Student: The target is the transcriptional activator HlyU from a Phyllobacteriaceae bacterium: MSFLKKLFGLGGAAAPADEPAAETRDYKGYVIAAAPLREGAQWRLAGSVSRETDKGRQEHRFIRADVFADRADAIRFAFMKGERLVDELGENVFL

The starting nanobody, numbered sequentially along its chain, is: EVQLVESGGGLVQAGGSLRLSCAASGSISNLKEAGWYRQAPGKQRVVVASISGGGSTKYSNSVKGRFTISRDNAKNTVYLQMNSLKPEDTAVYYCWLIRPNGNSYWGQGTQVTVSS

In silico complex, binder last:
Amino acid sequence: MSFLKKLFGLGGAAAPADEPAAETRDYKGYVIAAAPLREGAQWRLAGSVSRETDKGRQEHRFIRADVFADRADAIRFAFMKGERLVDELGENVFL
Amino acid sequence: EVQLVESGGGLVQAGGSLRLSCAASGSISNLKEAGWYRQAPGKQRVVVASISGGGSTKYSNSVKGRFTISRDNAKNTVYLQMNSLKPEDTAVYYCWLIRPNGNSYWGQGTQVTVSS
């Protein structure tokens, strides 16, 4: 069995420990995550809306064409997008 | 609902080539944008290529000249041709698609591993 070789061989050298913490917000029983994508010197609006249920985790991921020079702006607008999805669709966001 | 399924990943030697496919369960003839991003373990998610509905393409500096994004509307598929692959290109590659109405879709990813 080569599980450990495959797992530790995937990254090669020591794995970096400095991933940014996930930006999340609880909103009306949903978790909204802001997860912008690096795009050159800019940040693309992306994130998710999720909910834990007795039957597992539901998730709706979104990505938009909007890009921002400032990562904080991409995060702010990702939260706004997620909140709008919840307000407009509620549980239908997972359909 | 549109589902996206990536394929074409695998293990390849440095200097080699791979062609990734992103097959959509619905028409892509009326898209606002499609693209590819990648994530290596412990690294940020990075956009590598995108193509607009009008056909304009954009590439990250790290892949420019080596990667080519394209689409085939008849097959409802977006492609990423990856040439001159380097170990630094090792990652899970994800496609996305954005419709004009703002709805977006995201694949589950395909692994690309480039050995030296």
């Amino acid at each position: 069995m080569s599980f450990l070789k495959k797992l530790f061989g995937l990254g090669g050298a020591a794995a970096p420990a400095d991933e940014p913490a996930a930006e999340t917000r609880d909103y009306k029983g949903y978790v909204i995550a802001a997860a912008p994508l690096r795009e050159g010197a800019q940040w693309r609006l992306a994130g998710s809306v999720s909910r834990e249920t007795d039957k597992g985790r539901q998730e709706h991921r979104f990505i938009r064409a909007d890009v921002f020079a400032d990562r904080a702006d991409a995060i702010r607008f990702a939260f706004m997008k997620g909140e709008r999805l919840v307000d407009e669709l509620g549980e239908n966001v997972f359909l | 609902e549109v589902q996206l399924v990536e394929s074409g990943g695998g293990l390849v030697q440095a200097g080699g080539s791979l062609r990734l496919s992103c097959a959509a369960s619905g028409s892509i003839s009326n898209l606002k944008e499609a693209g590819w991003y990648r994530q290596a373990p412990g690294k940020q998610r990075v956009v590598v290529a995108s193509i607009s509905g009008g056909g304009s393409t954009k590439y990250s500096n790290s892949v420019k000249g080596r990667f080519t994004i394209s689409r085939d509307n008849a097959k409802n598929t977006v492609y990423l041709q990856m040439n001159s692959l380097k170990p630094e290109d090792t990652a899970v590659y994800y496609c996305w698609l954005i419709r004009p109405n703002g709805n977006s879709y995201w694949g589950q990813g395909t692994q690309v591993t480039v050995s030296s």

Tutor: All the structures and binding effects here come from computation, not measurement.

Student: In CDR1, the binder's Glu33 forms a salt bridge with the target's Arg44. What does E33G do?

Tutor: Predicted affinity falls sharply, and the mutant has no reliable binding pose. Glycine has no side chain to pair with arginine, so the edit probably removes an important anchor.

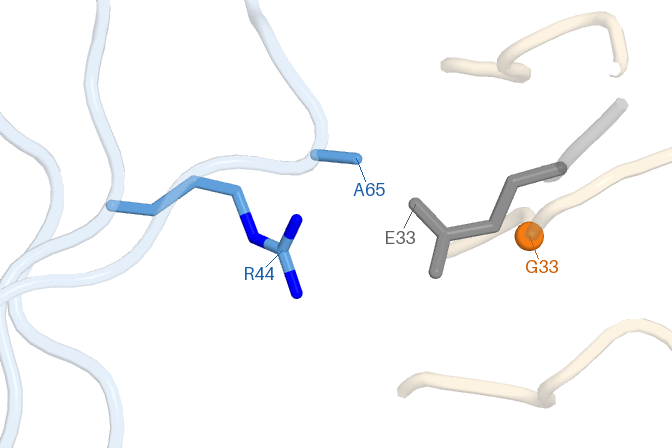
E33G beside target Arg44 and Ala65, with the old side chain gray, the new one orange and target residues blue. Throughout, dashed lines are the polar contacts of just the one model drawn; the discussion ignores those that don't recur across predictions.

Student: The binder's Lys58, in CDR2, pairs with the target's Glu39. How does K58F fare?

Tutor: It comes out far behind in the prediction. The nanobody docks differently, with Phe58 against the target's Phe68, Asp73, Arg76, Phe77 and Met80. Losing the charge pair may free the ring to settle on a more hydrophobic patch.

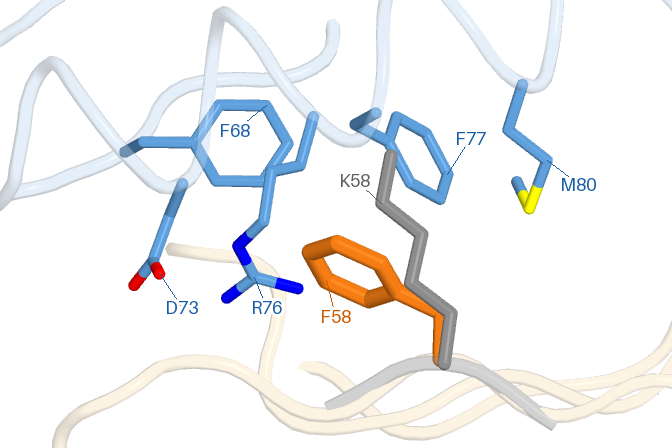
K58F with target Phe68, Asp73, Arg76, Phe77 and Met80.

Student: E33Y+S50A replaces the binder's Glu33 along with its CDR2 Ser50, which only grazes the target's Arg44. What happens?

Tutor: The pair is predicted to be very harmful. The binder's Tyr33 and Lys32 lie against the target's Ala65, while Ala50 makes no lasting contact. The missing salt bridge is a plausible cause, but the two edits cannot be separated.

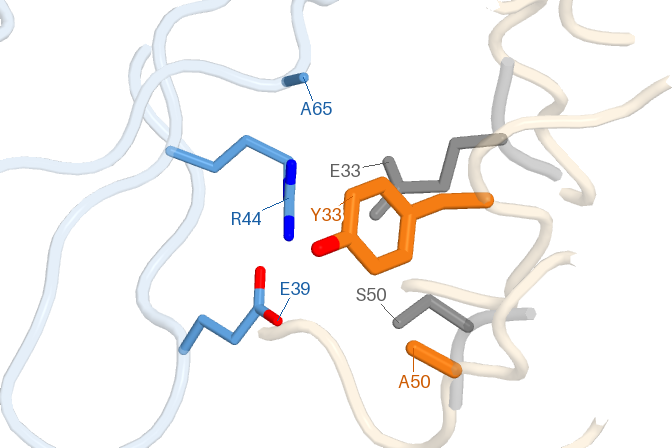
E33Y+S50A near target Glu39, Arg44 and Ala65.

Student: What about S50T+K58N, at the serine near target Arg44 and the lysine paired with target Glu39?

Tutor: That mutant is far inferior by the score, and its placement is uncertain. Neutral asparagine cannot replace lysine's charge, though the branched threonine could also contribute.

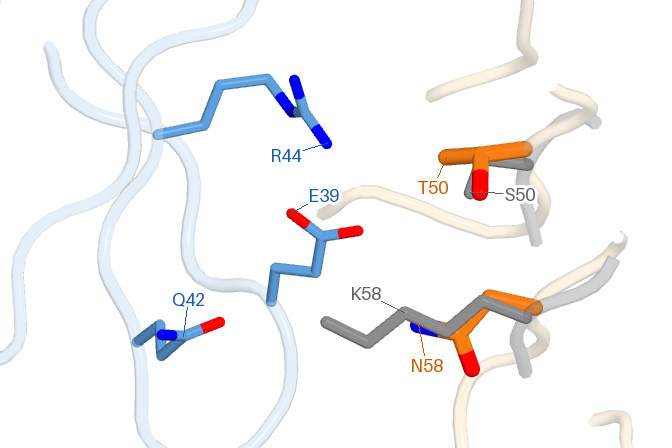
S50T+K58N near target Glu39, Gln42 and Arg44.

Student: In CDR3, the binder's Ser104 rests against the target's Ile63 and hydrogen-bonds to its backbone. How does S104F do?

Tutor: Predicted affinity drops steeply, with no dependable pose. A large ring probably cannot fit where the loop runs so close to the target's strand.

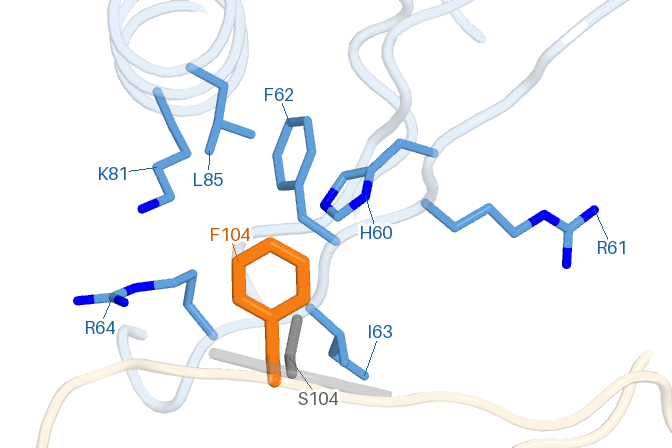
S104F with target residues His60 through Arg64, Lys81 and Leu85.

Student: E33I puts a hydrophobic side chain in place of the glutamate paired with target Arg44. What is the result?

Tutor: It is predicted to be harmful. Ile33 only brushes that arginine, and the binder's Lys58 also loses its salt bridge to target Glu39. Hydrophobic bulk seems a poor substitute for the negative charge.

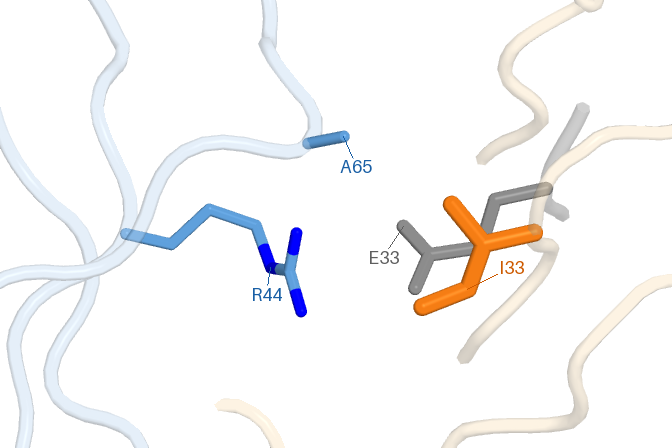
E33I beside target Arg44 and Ala65.

Student: S50D+S104N changes two binder serines, one near target Arg44 and one bonded to target Ile63. Where does it land?

Tutor: Far behind in the prediction, without a credible pose. Aspartate might repel the target's Glu39, and asparagine might crowd its strand, but neither edit is tested alone.

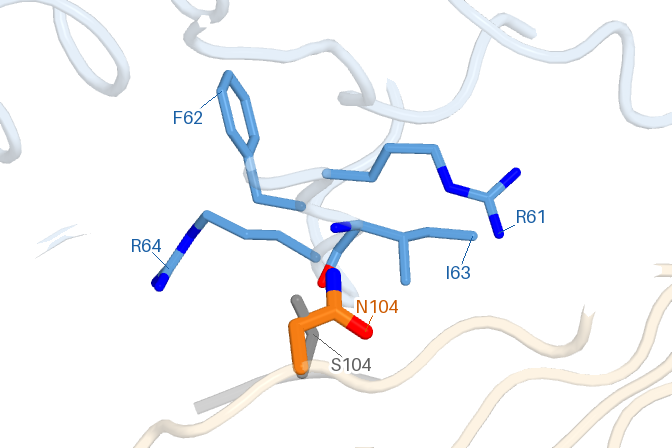
The S104N edit with target Arg61, Phe62, Ile63 and Arg64.

Student: And S104T, which adds just a methyl group to the serine bonded to target Ile63?

Tutor: It is inferior by the score. Thr104 still touches Ile63 but loses the hydrogen bond, and the pose shifts. The binder's Tyr37 gains contact with Ile63 as its Ile98 loses it, and its Gly102 bonds to target Arg64. Even one extra methyl appears hard to accommodate.

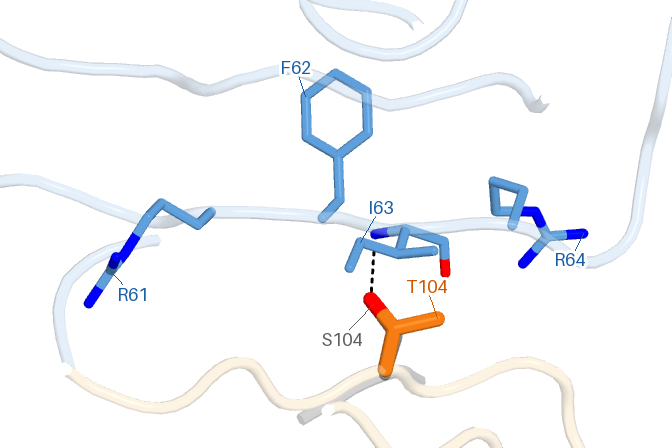
S104T with target Arg61, Phe62, Ile63 and Arg64.

Student: S50K puts a positive charge where the binder's serine skims target Arg44. What follows?

Tutor: Predicted affinity falls. Lys50 forms a salt bridge with the target's Glu39, but the binder's Lys58 loses its own, and the new charge sits close to Arg44. The mutant seems to trade one bridge for another while adding repulsion.

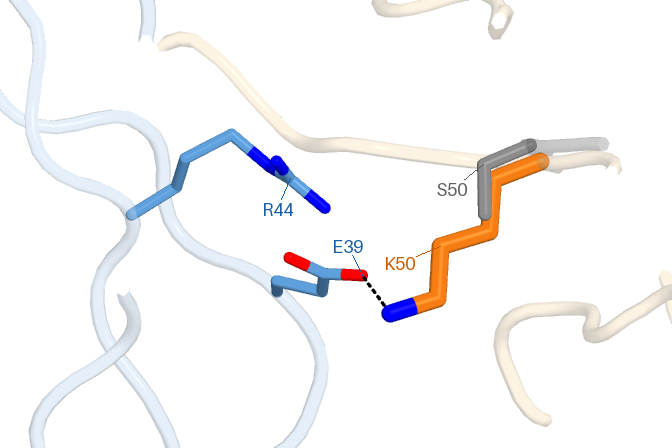
S50K with target Glu39 and Arg44.

Student: S104G removes the side chain that touches and hydrogen-bonds to target Ile63. How does that compare?

Tutor: It comes out ahead in the prediction and becomes the parent. The pose shifts, and the binder's Gly104 and Gly102 form backbone-to-backbone hydrogen bonds with target Ile63 and Ala65, respectively. The binder's Lys32 also reaches Ala65, though its Glu33 now lies near the like-charged target Glu39. Glycine probably lets the two backbones approach closely enough to pair.

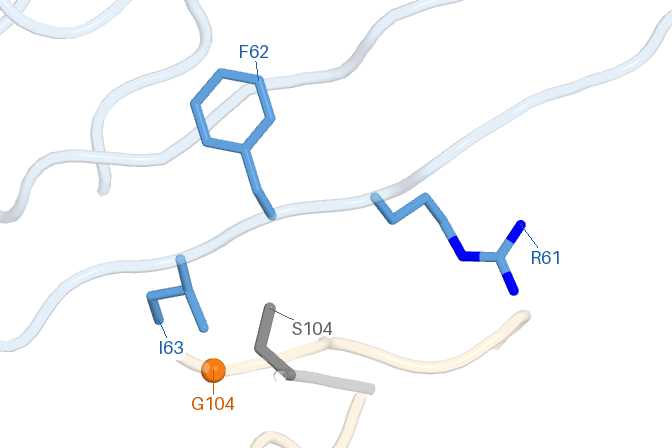
S104G with target Arg61, Phe62 and Ile63.

Student: In this parent, Glu33 bridges to target Arg44 while sitting near target Glu39. What does reversing its charge with E33R do?

Tutor: Predicted affinity falls a long way. Arg33 finds no stable partner, and the pose moves. The binder's Ile98, Asn103 and Trp106 lose contacts with target Ile63, Lys81 and Gly47, respectively. Pairing with Arg44 apparently matters more than avoiding Glu39.

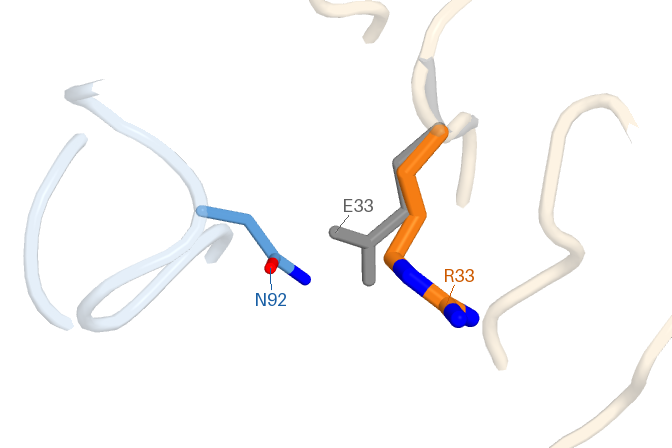
E33R with target Asn92.

Student: How about K58H, at the binder lysine that still pairs with target Glu39?

Tutor: The edit is predicted to be harmful. His58 has no consistent contact, and the binder's Trp106 loses hydrogen bonds to target Gly47 and Arg61. Histidine is shorter and mostly uncharged, which likely makes it a poor partner for glutamate.

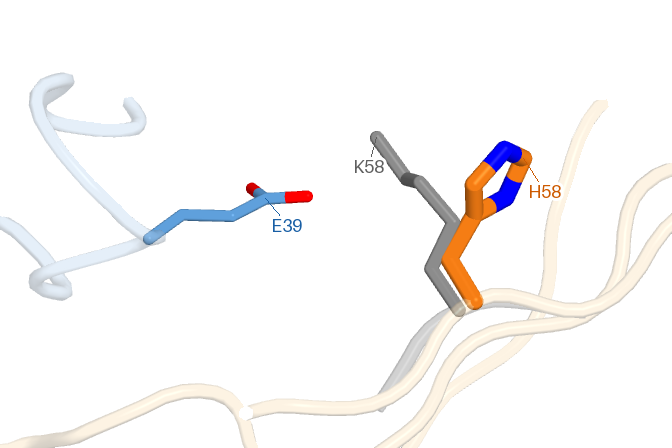
K58H with target Glu39.

Student: The binder's Asn103, in CDR3, hydrogen-bonds to the target's Arg64 and Lys81. What comes of N103L?

Tutor: The mutant is much inferior by the score. Leu103 holds no contact, and both flanking glycines lose their backbone bonds to the target. The binder's Trp106 gains packing on target Ala46 but loses its bond to Gly47. Asparagine's polar amide, which leucine lacks, may hold the whole loop in place.

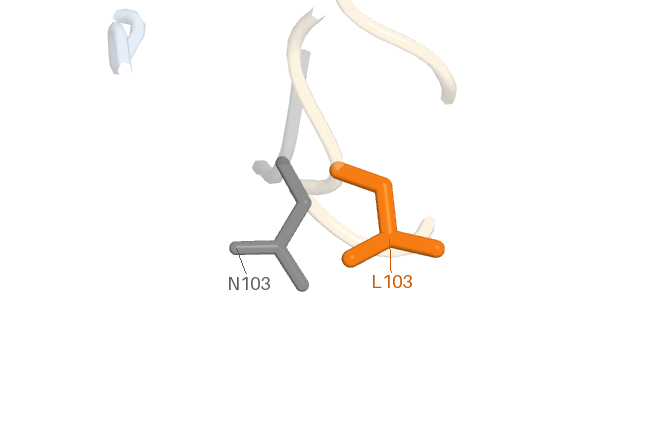
The N103L edit in close-up.

Student: E33R+G104N alters both the binder's partner for target Arg44 and its glycine paired with target Ile63. What is the verdict?

Tutor: It trails far behind in the prediction, and no trustworthy pose emerges. E33R is already very unfavorable alone, so this says little about asparagine at 104.

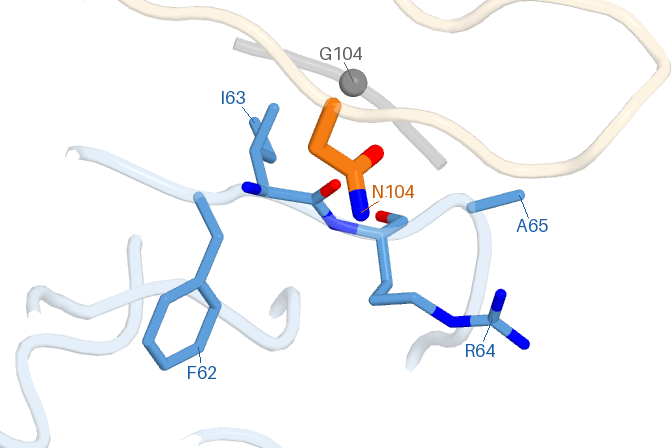
The G104N edit with target Phe62, Ile63, Arg64 and Ala65.

Student: E33W+G102H replaces that same glutamate and the CDR3 glycine bonded to target Ala65. How does it fare?

Tutor: Predicted affinity drops greatly. His102 keeps the backbone bond and leans on Ala65, but Trp33 has no steady partner. The binder's Ile98 and Trp106 gain some packing, while Trp106 loses bonds to target Gly47 and Phe62. The lost salt bridge is a likely cause, although histidine's share is unknown.

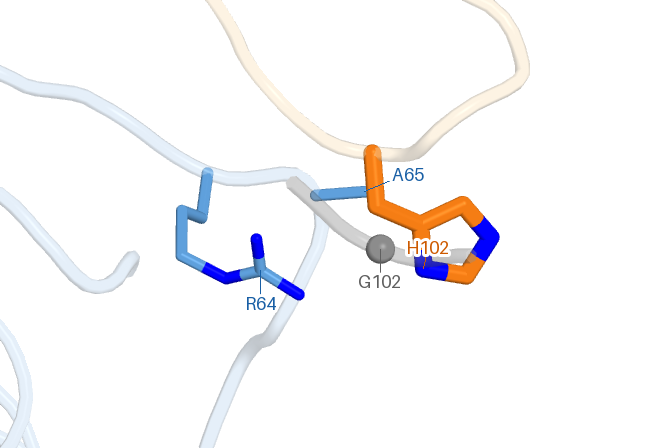
The G102H edit with target Arg64 and Ala65.

Student: What does G102I do by itself, at the glycine bonded to target Ala65?

Tutor: It is inferior by the score. Ile102 makes no lasting contact, the binder's Lys32 leaves Ala65, and its Trp106 loses bonds to target Gly47 and Phe62. Since histidine can keep the bond at 102, the trouble may be isoleucine's branching next to the backbone rather than size alone.

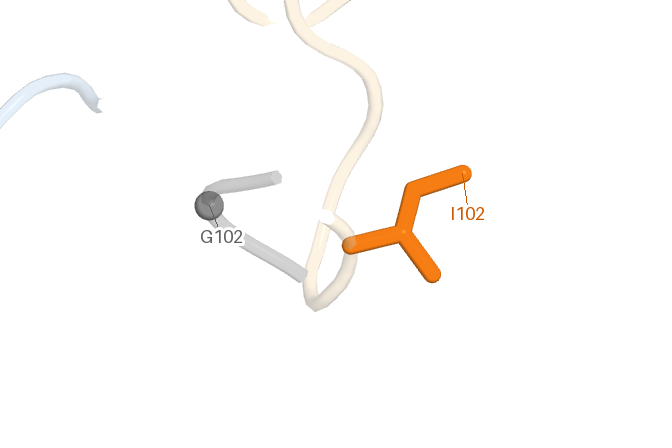
The G102I edit in close-up.

Student: The binder's Tyr105, in CDR3, lies against the target's His60. What about Y105K?

Tutor: It is predicted to be strongly harmful. Lys105 only grazes target Arg61, the pose shifts, and the binder's Trp106 loses a backbone hydrogen bond to that arginine. A positive, flexible chain probably suits this basic stretch less well than an aromatic ring.

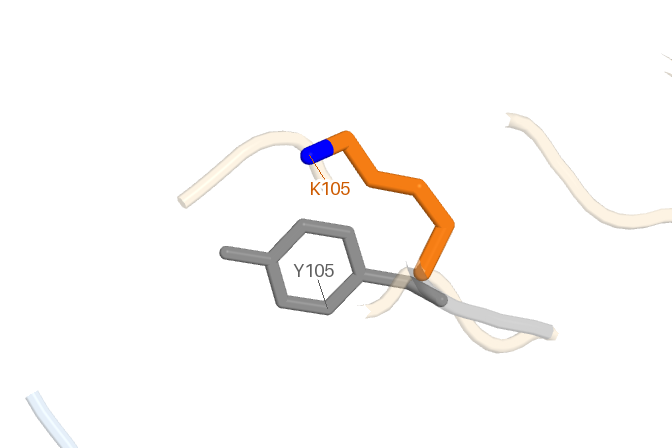
The Y105K edit in close-up.

Student: S50R+Y105W changes the binder's Ser50, which now has no steady contact, and the tyrosine against target His60. What happens?

Tutor: Predicted affinity rises, and both edits are kept. Arg50 packs against the target's Glu39 and forms a salt bridge with it, despite lying near target Arg44. Trp105 only lightly touches target His60, Arg61 and Ile63, while the binder's Glu1 gains packing and a hydrogen bond with His60. Neither edit can take the credit alone. Lysine at 50 makes the same bridge in the earlier parent yet falls behind, so that contact is not a full explanation.

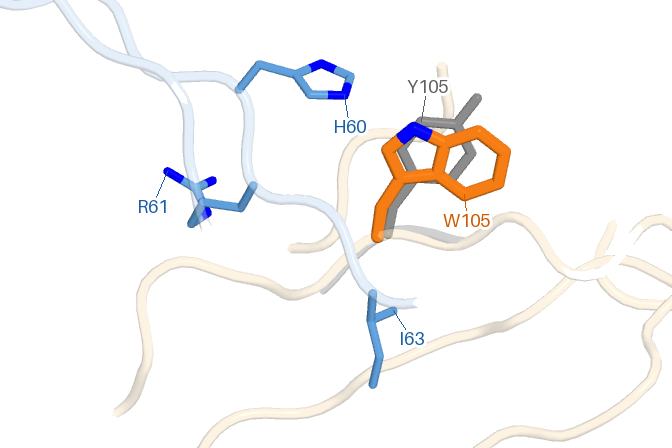
The Y105W edit with target His60, Arg61 and Ile63.

Student: Which design is best overall?

Tutor: The one carrying S50R+S104G+Y105W, which is far superior to the start by the score and has a confidently predicted interface: EVQLVESGGGLVQAGGSLRLSCAASGSISNLKEAGWYRQAPGKQRVVVARISGGGSTKYSNSVKGRFTISRDNAKNTVYLQMNSLKPEDTAVYYCWLIRPNGNGWWGQGTQVTVSS

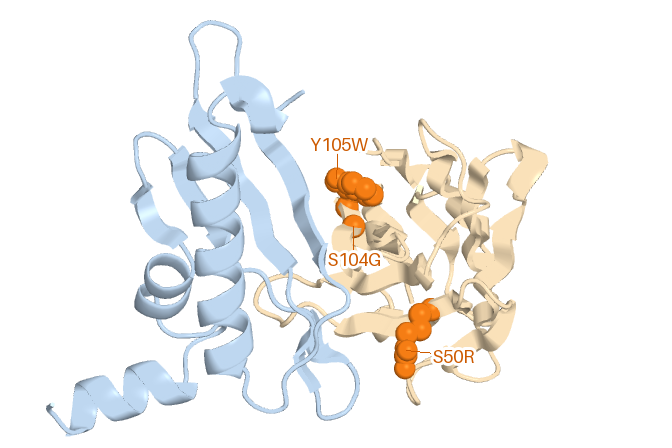
The final complex, with the target pale blue, the binder pale orange and side chains that differ from the start as orange spheres.

Student: So what does this target want from a binder?

Tutor: The predictions favor a CDR3 that lies closely along the target's Arg61 to Ala65. On the binder, that means glycine at 104 and 102 for backbone pairing, asparagine at 103 for target Arg64 and Lys81, and an aromatic residue at 105.

They also favor glutamate at binder position 33 for target Arg44, and a positive partner for target Glu39. Lys58 fills that role at first, and every mutant replacing it falls behind, although Arg50 makes the bridge in the final model.

The binder's Trp96, Ile98 and Trp106 pack around target Ile63, and its framework Tyr37, Arg45 and Val47 cover target Leu37. These positions are never edited, so their importance is inferred from contacts alone.

The changes to avoid, by these predictions, are losing the acid at 33, adding bulk at 104, and placing isoleucine at 102, leucine at 103 or lysine at 105.